The target is a bacterial universal stress protein.

Target sequence: MEIKKILFPTDFMEGTVQAIPYAVDLAKKYGARLYIIHVIHEVTRATGLYVPHIAVDELYKSMQAEAEKEITRVYLEELRGFGDVEYKVLTGIPYEEIINFAENNAMNMIVMGTHGRKGLDRLFFGSTAEKVVKGAHCPVLTVRAKEFSE

Starting nanobody, numbered sequentially rather than by an antibody scheme: EVQLVESGGGLVEAGGSLRLSCVASGLTDDLGIMAWFRQVPGQEREFVSHIRTSDGRTYYADSVKGRFTISRDNAKNAMYLQMNELKPDDTAVYYCAAGEIGFSRNISPNLVQFWGQGTQVTVSS

The predicted pose of the binder on its target:
Amino acid sequence: MEIKKILFPTDFMEGTVQAIPYAVDLAKKYGARLYIIHVIHEVTRATGLYVPHIAVDELYKSMQAEAEKEITRVYLEELRGFGDVEYKVLTGIPYEEIINFAENNAMNMIVMGTHGRKGLDRLFFGSTAEKVVKGAHCPVLTVRAKEFSE
Amino acid sequence: EVQLVESGGGLVEAGGSLRLSCVASGLTDDLGIMAWFRQVPGQEREFVSHIRTSDGRTYYADSVKGRFTISRDNAKNAMYLQMNELKPDDTAVYYCAAGEIGFSRNISPNLVQFWGQGTQVTVSS
């Protein structure tokens, strides 16, 4: 089996940030391209408020620009010098968009963090990660966040 | 830090050619990508082309494919954009850009860490 495309979905949270070193290491070892994606929740679904079509488009453009800046700000240290990265900012329901992206782009592996709350990490498996593991058609490597003082 | 200085812009007739240069100085060892963007007044900066420093792979916007060629001279720490078959629509300020992450496809201006001052290219009919 050849691993050429590795997907790393991120919400920029601490538990997810701890997973990126594993994704980068695997991409280096396989000579694979790393795909970093972030899914923005749909505004009309997330807010429950009526929003005019033009105002919604402007809001999504602003949110996309901020997500792009966060990719470099949050992940620069781990990605510096790594020469085969793609990124994409998507809008929708996170687990659906992750599964669809992996299928439509023929990802060979998903590397993702399990999103846990402090003090409950060993008892909690994030609902997005659970649904991706259950629904993905490629291997999913989950990385459990280490406890640390903050 | 990293400083980028462009040169080679000017006035040229449609169908003509220009070669832009960008020289990088400072802490350049960590650069993963160098790129060209262009901007028409009142519009956002538009991606033109990039070259990855690790393997020399290039990527071009659809609007310039086949007409523009990006290259890099590692010994001079310089990047070039050969622009052939220029059209009036190519008129813009061209910016050299760079970043430490080696993105493989077109990148948003939001991902650029270092910008040059820009050089004007004007294509007359």

Every structure and binding outcome here is computed, not measured.

Would D29S, in the binder's CDR1, be a step backward?

Prediction: No, more like standing still. Asp29 has no stable contact to lose, and Ser29 only grazes the target's Arg80. Nearby, the binder's Asp30 stops packing against that arginine, while CDR3 picks up contacts elsewhere. The starting nanobody remains the template, the best design so far and the base for the next edits.

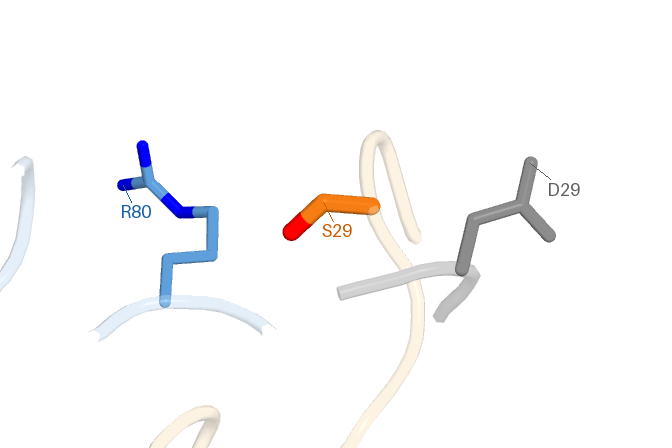
D29S near the target's Arg80, with the old binder overlaid on the new pose, the old side chain gray, the new one orange and target residues blue. The close-ups each come from a single predicted structure, whose polar contacts are dashed; only those that persist from model to model count as bonds in the text.

If you tried G102E and Q113F together in CDR3, what would you anticipate for binding?

Prediction: A steep decline, with no reliable bound arrangement. In the template, Gly102 forms backbone hydrogen bonds with the target's Phe82 and Val85, while Gln113 just brushes the target's Leu76. A glutamate may crowd that close backbone pairing, but the two edits cannot be judged separately. Both are dropped.

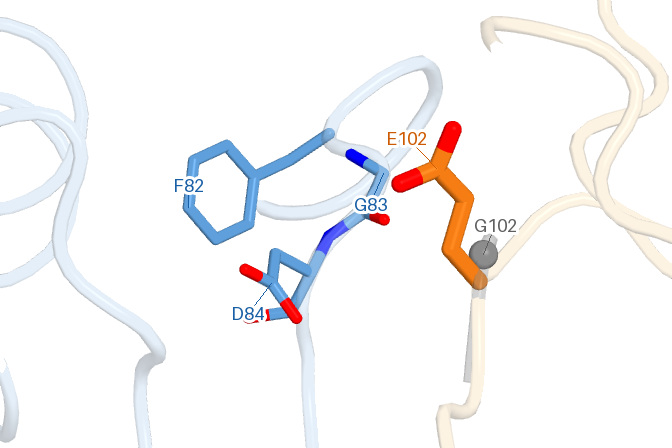
G102E, overlaid on the template's pose, beside the target's Phe82, Gly83 and Asp84.

Does the I101V variant hold on to the target as well as the template does?

Prediction: No, it holds on far less well, and the model finds no convincing placement for it. Ile101 in CDR3 packs against the target's helical residues Thr72, Leu76 and Leu79 and against Val85 on a strand. Valine is only one carbon smaller, which suggests that this hydrophobic pocket needs to be filled closely. Isoleucine stays.

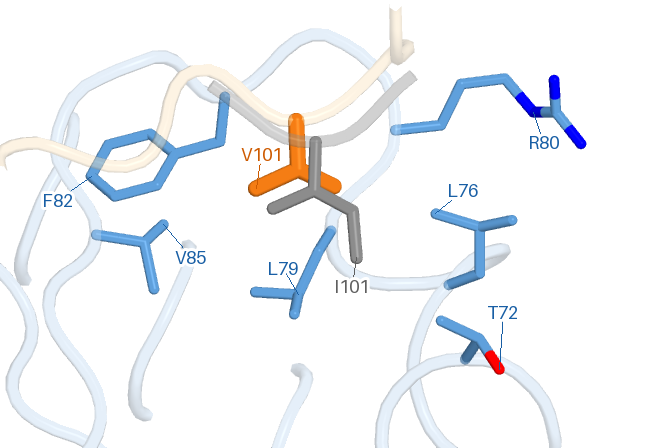
I101V among the target's Thr72, Leu76, Leu79, Arg80, Phe82 and Val85.

Is pairing S108K with N110I in CDR3 bad news for binding?

Prediction: Yes, binding suffers badly, and how the variant would dock is uncertain. In the template, Ser108 and Asn110 both hydrogen-bond to the target's Glu68. Ser108 also makes a backbone bond to the target's Tyr87, and Asn110 rests on its Ala65 and Lys69. Lysine might seem a natural partner for Glu68, but it is much longer than serine, and isoleucine's side chain cannot hydrogen-bond. Either could be responsible, and neither is kept.

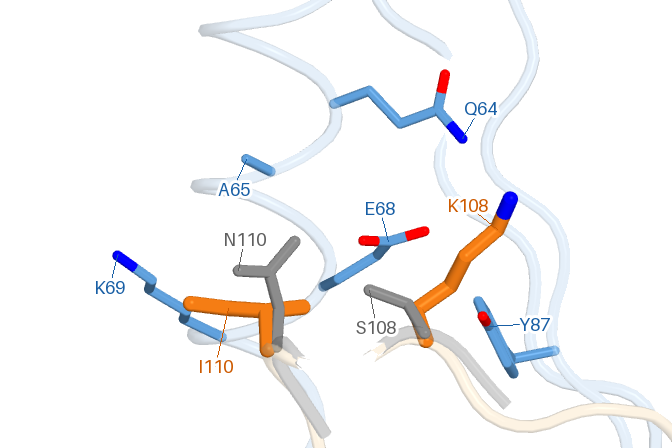
S108K and N110I, overlaid on the template's pose, near the target's Gln64, Ala65, Glu68, Lys69 and Tyr87.

Would E100L with R105Q, both in CDR3, strengthen the binder's grip?

Prediction: Yes, binding strengthens. Position 100 gives up a salt bridge to the target's Arg80 and a backbone bond to its Gly81, and the leucine packs on the target's Leu76 instead. Arg105 pairs with the target's Glu86 but sits near the like charge of its Arg33. Neutral Gln105 still packs on Glu86, and also packs on the target's Tyr87 and hydrogen-bonds to its backbone. Together these changes apparently outweigh two lost salt bridges, and this design becomes the template.

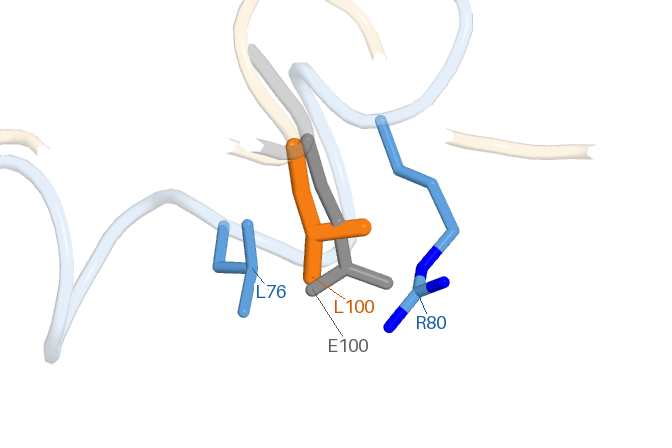
E100L beside the target's Leu76 and Arg80.

Would D29S set the binder back on this new template?

Prediction: No, binding stays about level. Neither aspartate nor serine holds a lasting contact from this CDR1 position, so the edit has little to act on. The template keeps Asp29.

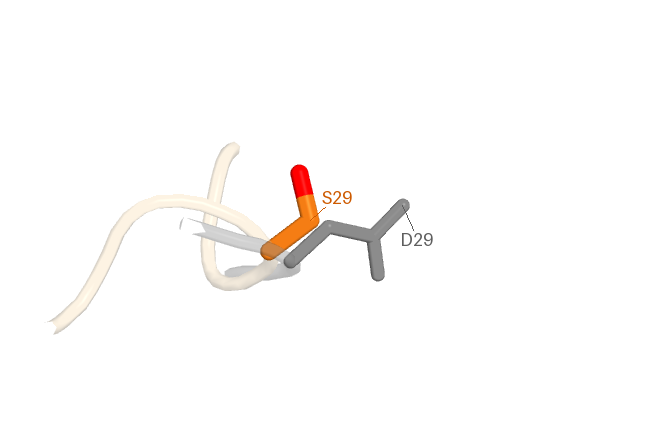
D29S, with no target residue close enough to be drawn.

What would you expect for binding from L100Y in CDR3?

Prediction: An improvement. Leu100 packs only on the target's Leu76, whereas Tyr100 reaches both Leu76 and Arg80. The broad ring plausibly suits a surface made of a leucine and an arginine's long side chain. Along the loop, the binder's Gly102 adds a backbone bond to the target's Asp84 and its Ile107 settles on Tyr87, although its Ile101 loses contact with Leu76. This design is the new template.

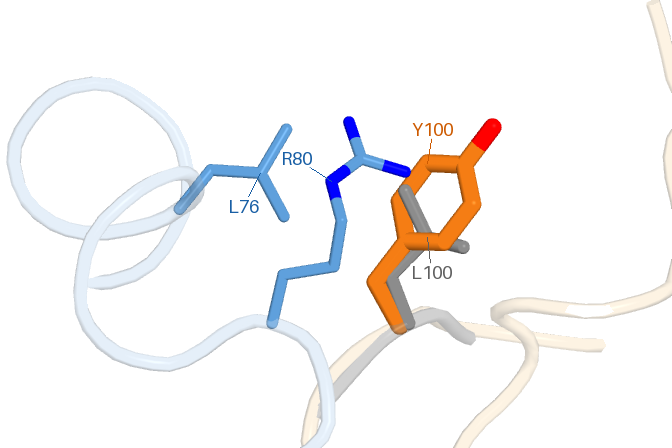
L100Y beside the target's Leu76 and Arg80.

With S54Y in CDR2 and Q105W in CDR3, does the binder hold on as well as before?

Prediction: No, it holds on much less well. Tyr54 packs on the target's Gly83, which serine scarcely reaches. Trp105 contacts the target's Glu86 and Lys88 but forfeits glutamine's packing and hydrogen bond at Tyr87. The binder's Ile107 also leaves Tyr87, and its Gly102 loses the bond to Phe82. The added bulk may disturb the loop's seating, though the blame cannot be divided. Both edits are discarded.

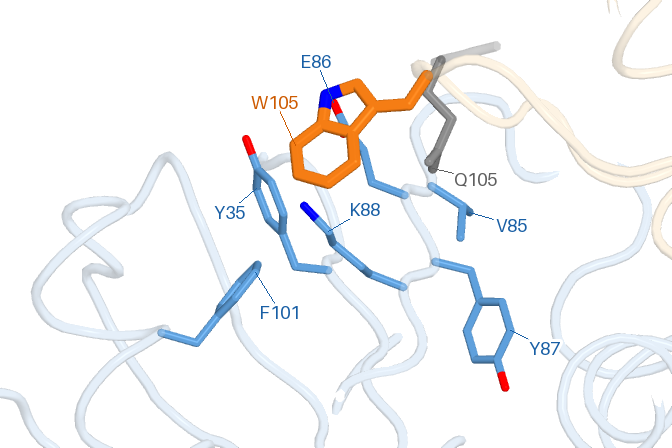
Q105W among the target's Tyr35, Val85, Glu86, Tyr87, Lys88 and Phe101.

Does combining R52N in CDR2 with G99S in CDR3 spell trouble for binding?

Prediction: No, binding rises. Asn52 keeps arginine's hydrogen bond to the backbone of the target's Gly83, shedding both a salt bridge to Asp84 and a like-charge approach to Arg33. The binder's Ser54 now bonds to Gly83 too, and its Gln113 packs on the target's Thr72 and Leu76. Position 99 has no steady contact before or after, but serine could influence the loop's shape, so the credit belongs to the pair. Both edits enter the template.

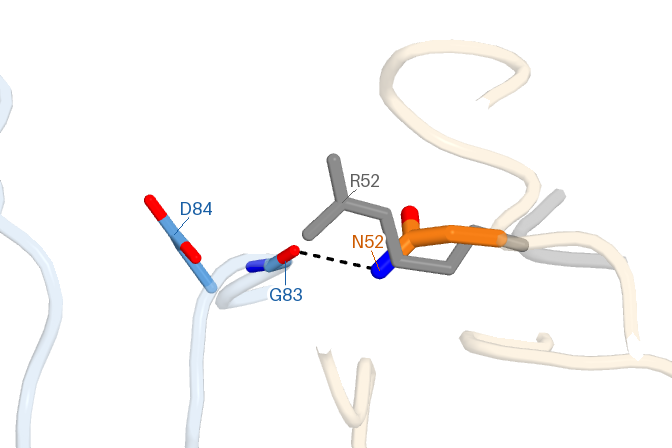
R52N beside the target's Gly83 and Asp84.

Would Y100L together with Q105R tighten the grip of CDR3?

Prediction: No, the grip weakens sharply. Leu100 keeps the target's Leu76 but lets go of Arg80. Arg105 restores the salt bridge to the target's Glu86, yet sits near Arg33 again and loses the Tyr87 contacts. Leucine has already fared worse than tyrosine at 100, so arginine need not account for the whole drop. The template is unchanged.

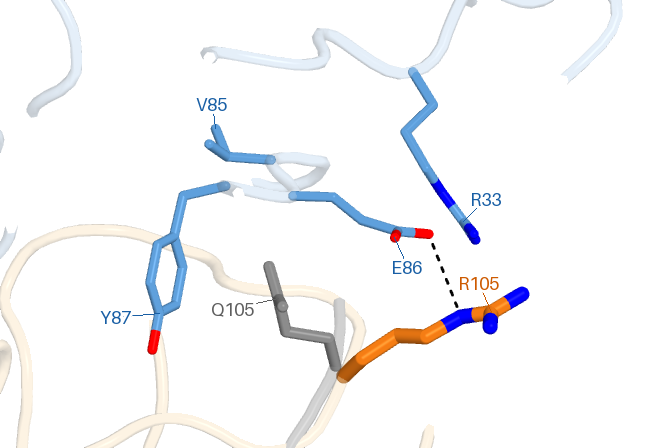
Q105R near the target's Arg33, Val85, Glu86 and Tyr87.

Would F103M, in CDR3, be a step backward?

Prediction: Yes, binding worsens greatly. Phe103 packs on the target's Val85 and Tyr87, while Met103 touches only Tyr87. The binder's Ile101 also loses Val85 and picks up Tyr87. Methionine is hydrophobic too, so the site probably favors the shape of a flat, rigid ring. Phenylalanine stays.

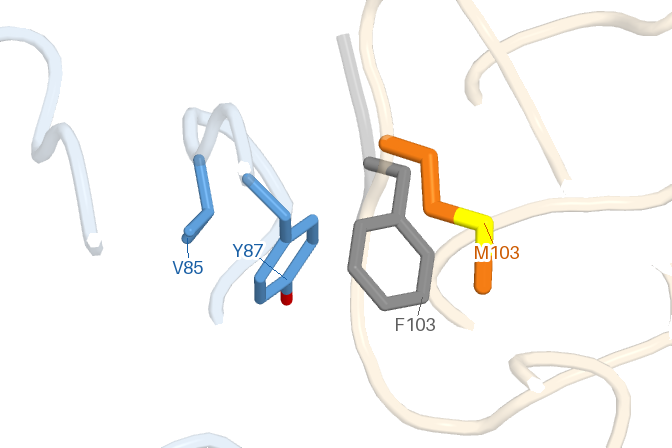
F103M beside the target's Val85 and Tyr87.

If you tried G102F with N110Q in CDR3, what outcome would you anticipate?

Prediction: A large decline in binding. Phe102 packs on the target's Gly81, Phe82 and Gly83, but of glycine's backbone bonds to Phe82, Asp84 and Val85, only the last survives. The binder's Asn52 and Ser54 lose their bonds to Gly83 as well. Gln110 packs on the target's Glu68 without asparagine's hydrogen bond to it. Extra packing seems a poor trade for these bonds, and neither edit is carried forward.

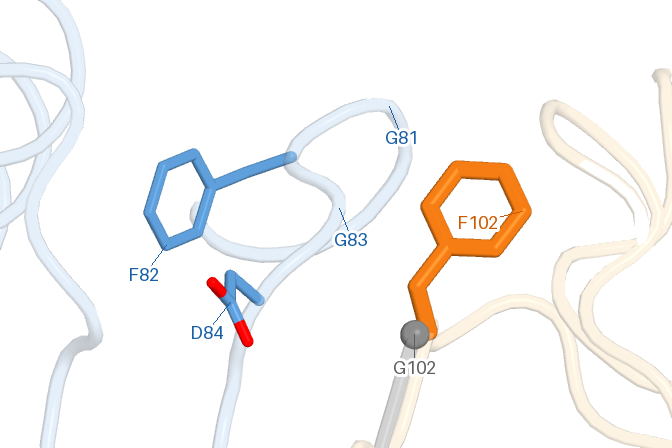
G102F against the target's Gly81, Phe82, Gly83 and Asp84.

Does a variant with S54G in CDR2 and Q105S in CDR3 hold on as well as the template?

Prediction: No, it holds on less well. Gly54 lacks the hydroxyl that bonds to the backbone of the target's Gly83. Ser105 hydrogen-bonds to the target's Glu86 but appears too short to reach Tyr87, and the binder's Phe103 and Ile107 lose that tyrosine too. Either edit could contribute, and the template keeps Ser54 and Gln105.

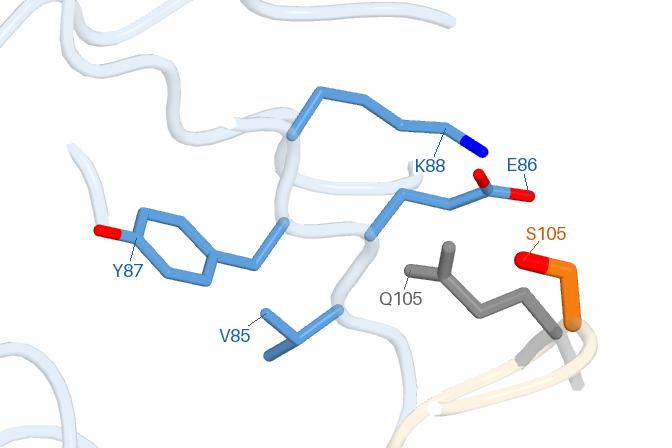
Q105S near the target's Val85, Glu86, Tyr87 and Lys88.

Is F103Q plus I107L, both in CDR3, bad news for binding?

Prediction: Yes, binding suffers heavily. Polar Gln103 keeps the target's Tyr87 but loses Val85, as methionine does. Leu107, branched differently from isoleucine, no longer rests on Tyr87. Given the F103M result, losing the ring may be enough to explain the drop, leaving the cost of leucine unknown. Both edits are set aside.

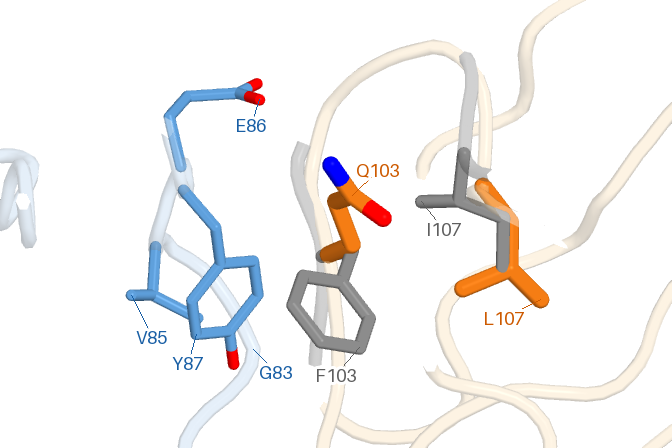
F103Q and I107L near the target's Gly83, Val85, Glu86 and Tyr87.

Would L111Y, in CDR3, strengthen the binder's hold?

Prediction: No, binding stays roughly where it is. Leu111 packs on the target's Glu68, Ile71 and Tyr87. Tyr111 loses Ile71 but adds a hydrogen bond to the backbone of Tyr87, while the binder's Phe103 exchanges Val85 for Ile71. Gains and losses seem to cancel, and the template retains leucine.

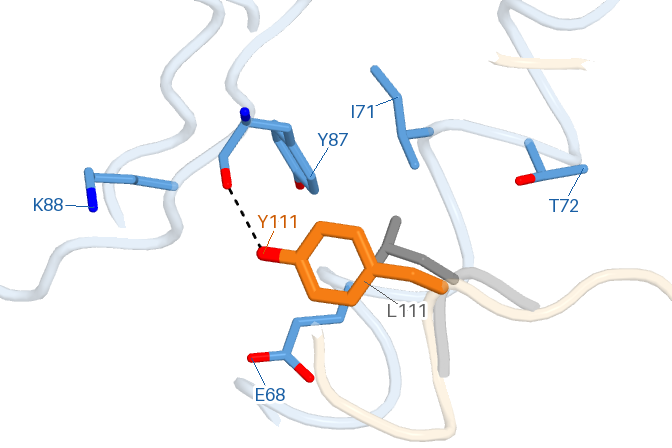
L111Y among the target's Glu68, Ile71, Thr72, Tyr87 and Lys88.

Would Q105E, in CDR3, set the binder back?

Prediction: Yes, binding worsens. Glu105 forms a salt bridge with the target's Arg33 but lies close to the like charge of Glu86, mirroring arginine's difficulty. It also loses glutamine's contacts with the target's Tyr87, as do the binder's Phe103 and Ile107. Glutamate is nearly the same shape as glutamine, so the likely problems are its charge and its lack of a side-chain hydrogen-bond donor. Glutamine stays.

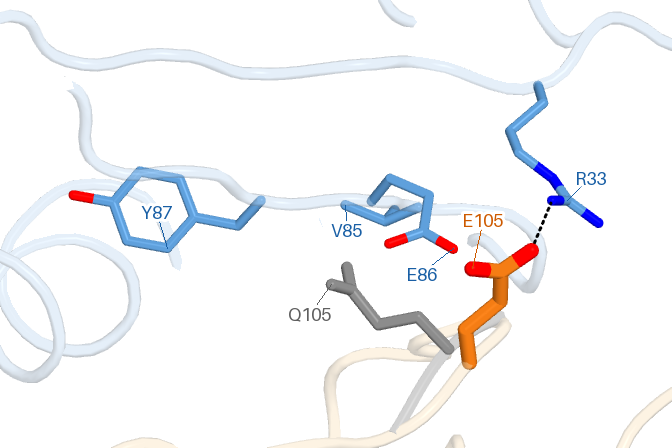
Q105E near the target's Arg33, Val85, Glu86 and Tyr87.

What would you expect for binding from R57D in CDR2?

Prediction: Essentially no change. Arg57 lies near the target's Arg33, and aspartate removes that like-charge pairing without forming a stable contact of its own. The repulsion presumably costs little here. The template keeps Arg57.

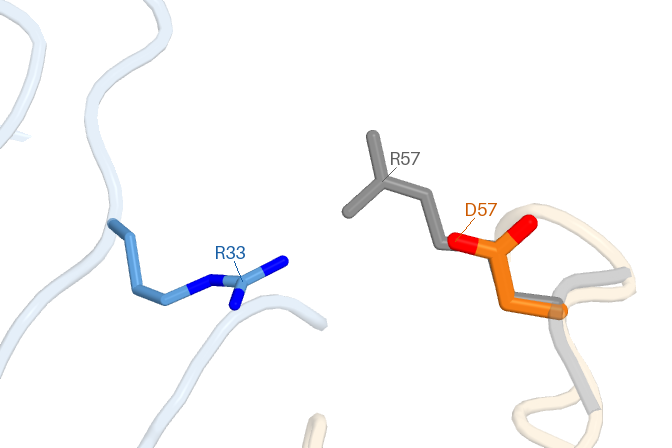
R57D near the target's Arg33.

The best design overall carries R52N, G99S, E100Y and R105Q. It is predicted to bind far better than the starting nanobody, with a confidently modelled interface.

Final sequence: EVQLVESGGGLVEAGGSLRLSCVASGLTDDLGIMAWFRQVPGQEREFVSHINTSDGRTYYADSVKGRFTISRDNAKNAMYLQMNELKPDDTAVYYCAASYIGFSQNISPNLVQFWGQGTQVTVSS

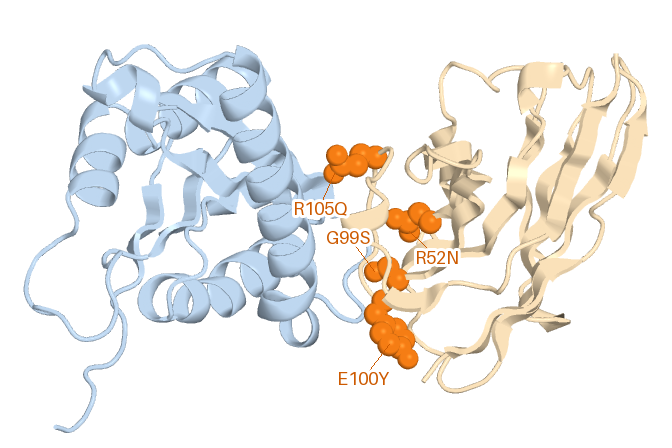
The final complex, with the target pale blue, the binder pale orange and the side chains that differ from the start shown as orange spheres.

The predictions favor a CDR3 that pairs its backbone with the target's Phe82, Asp84 and Val85 while packing against the neighboring helical surface. At the binder's core, they favor tyrosine at 100 across the target's Leu76 and Arg80, isoleucine at 101 against Thr72, Leu79 and Val85, glycine at 102 for the close backbone approach, and phenylalanine at 103 on Val85 and Tyr87. Position 105 does best with neutral glutamine, which reaches the target's Tyr87 and avoids a charge conflict with either Arg33 or Glu86.

Around that core, the favored binder has Ile107 on the target's Tyr87, small polar residues at 108 and 110 bonding to Glu68, and Asn52 and Ser54 bonding to the backbone of Gly83, though these preferences rest on paired edits. Binder positions 29, 57 and 111 tolerate the replacements tried. The predictions argue against shortening Ile101, removing the ring at 103, adding bulk at 102, or giving up contact with the target's Tyr87 for a salt bridge at 105.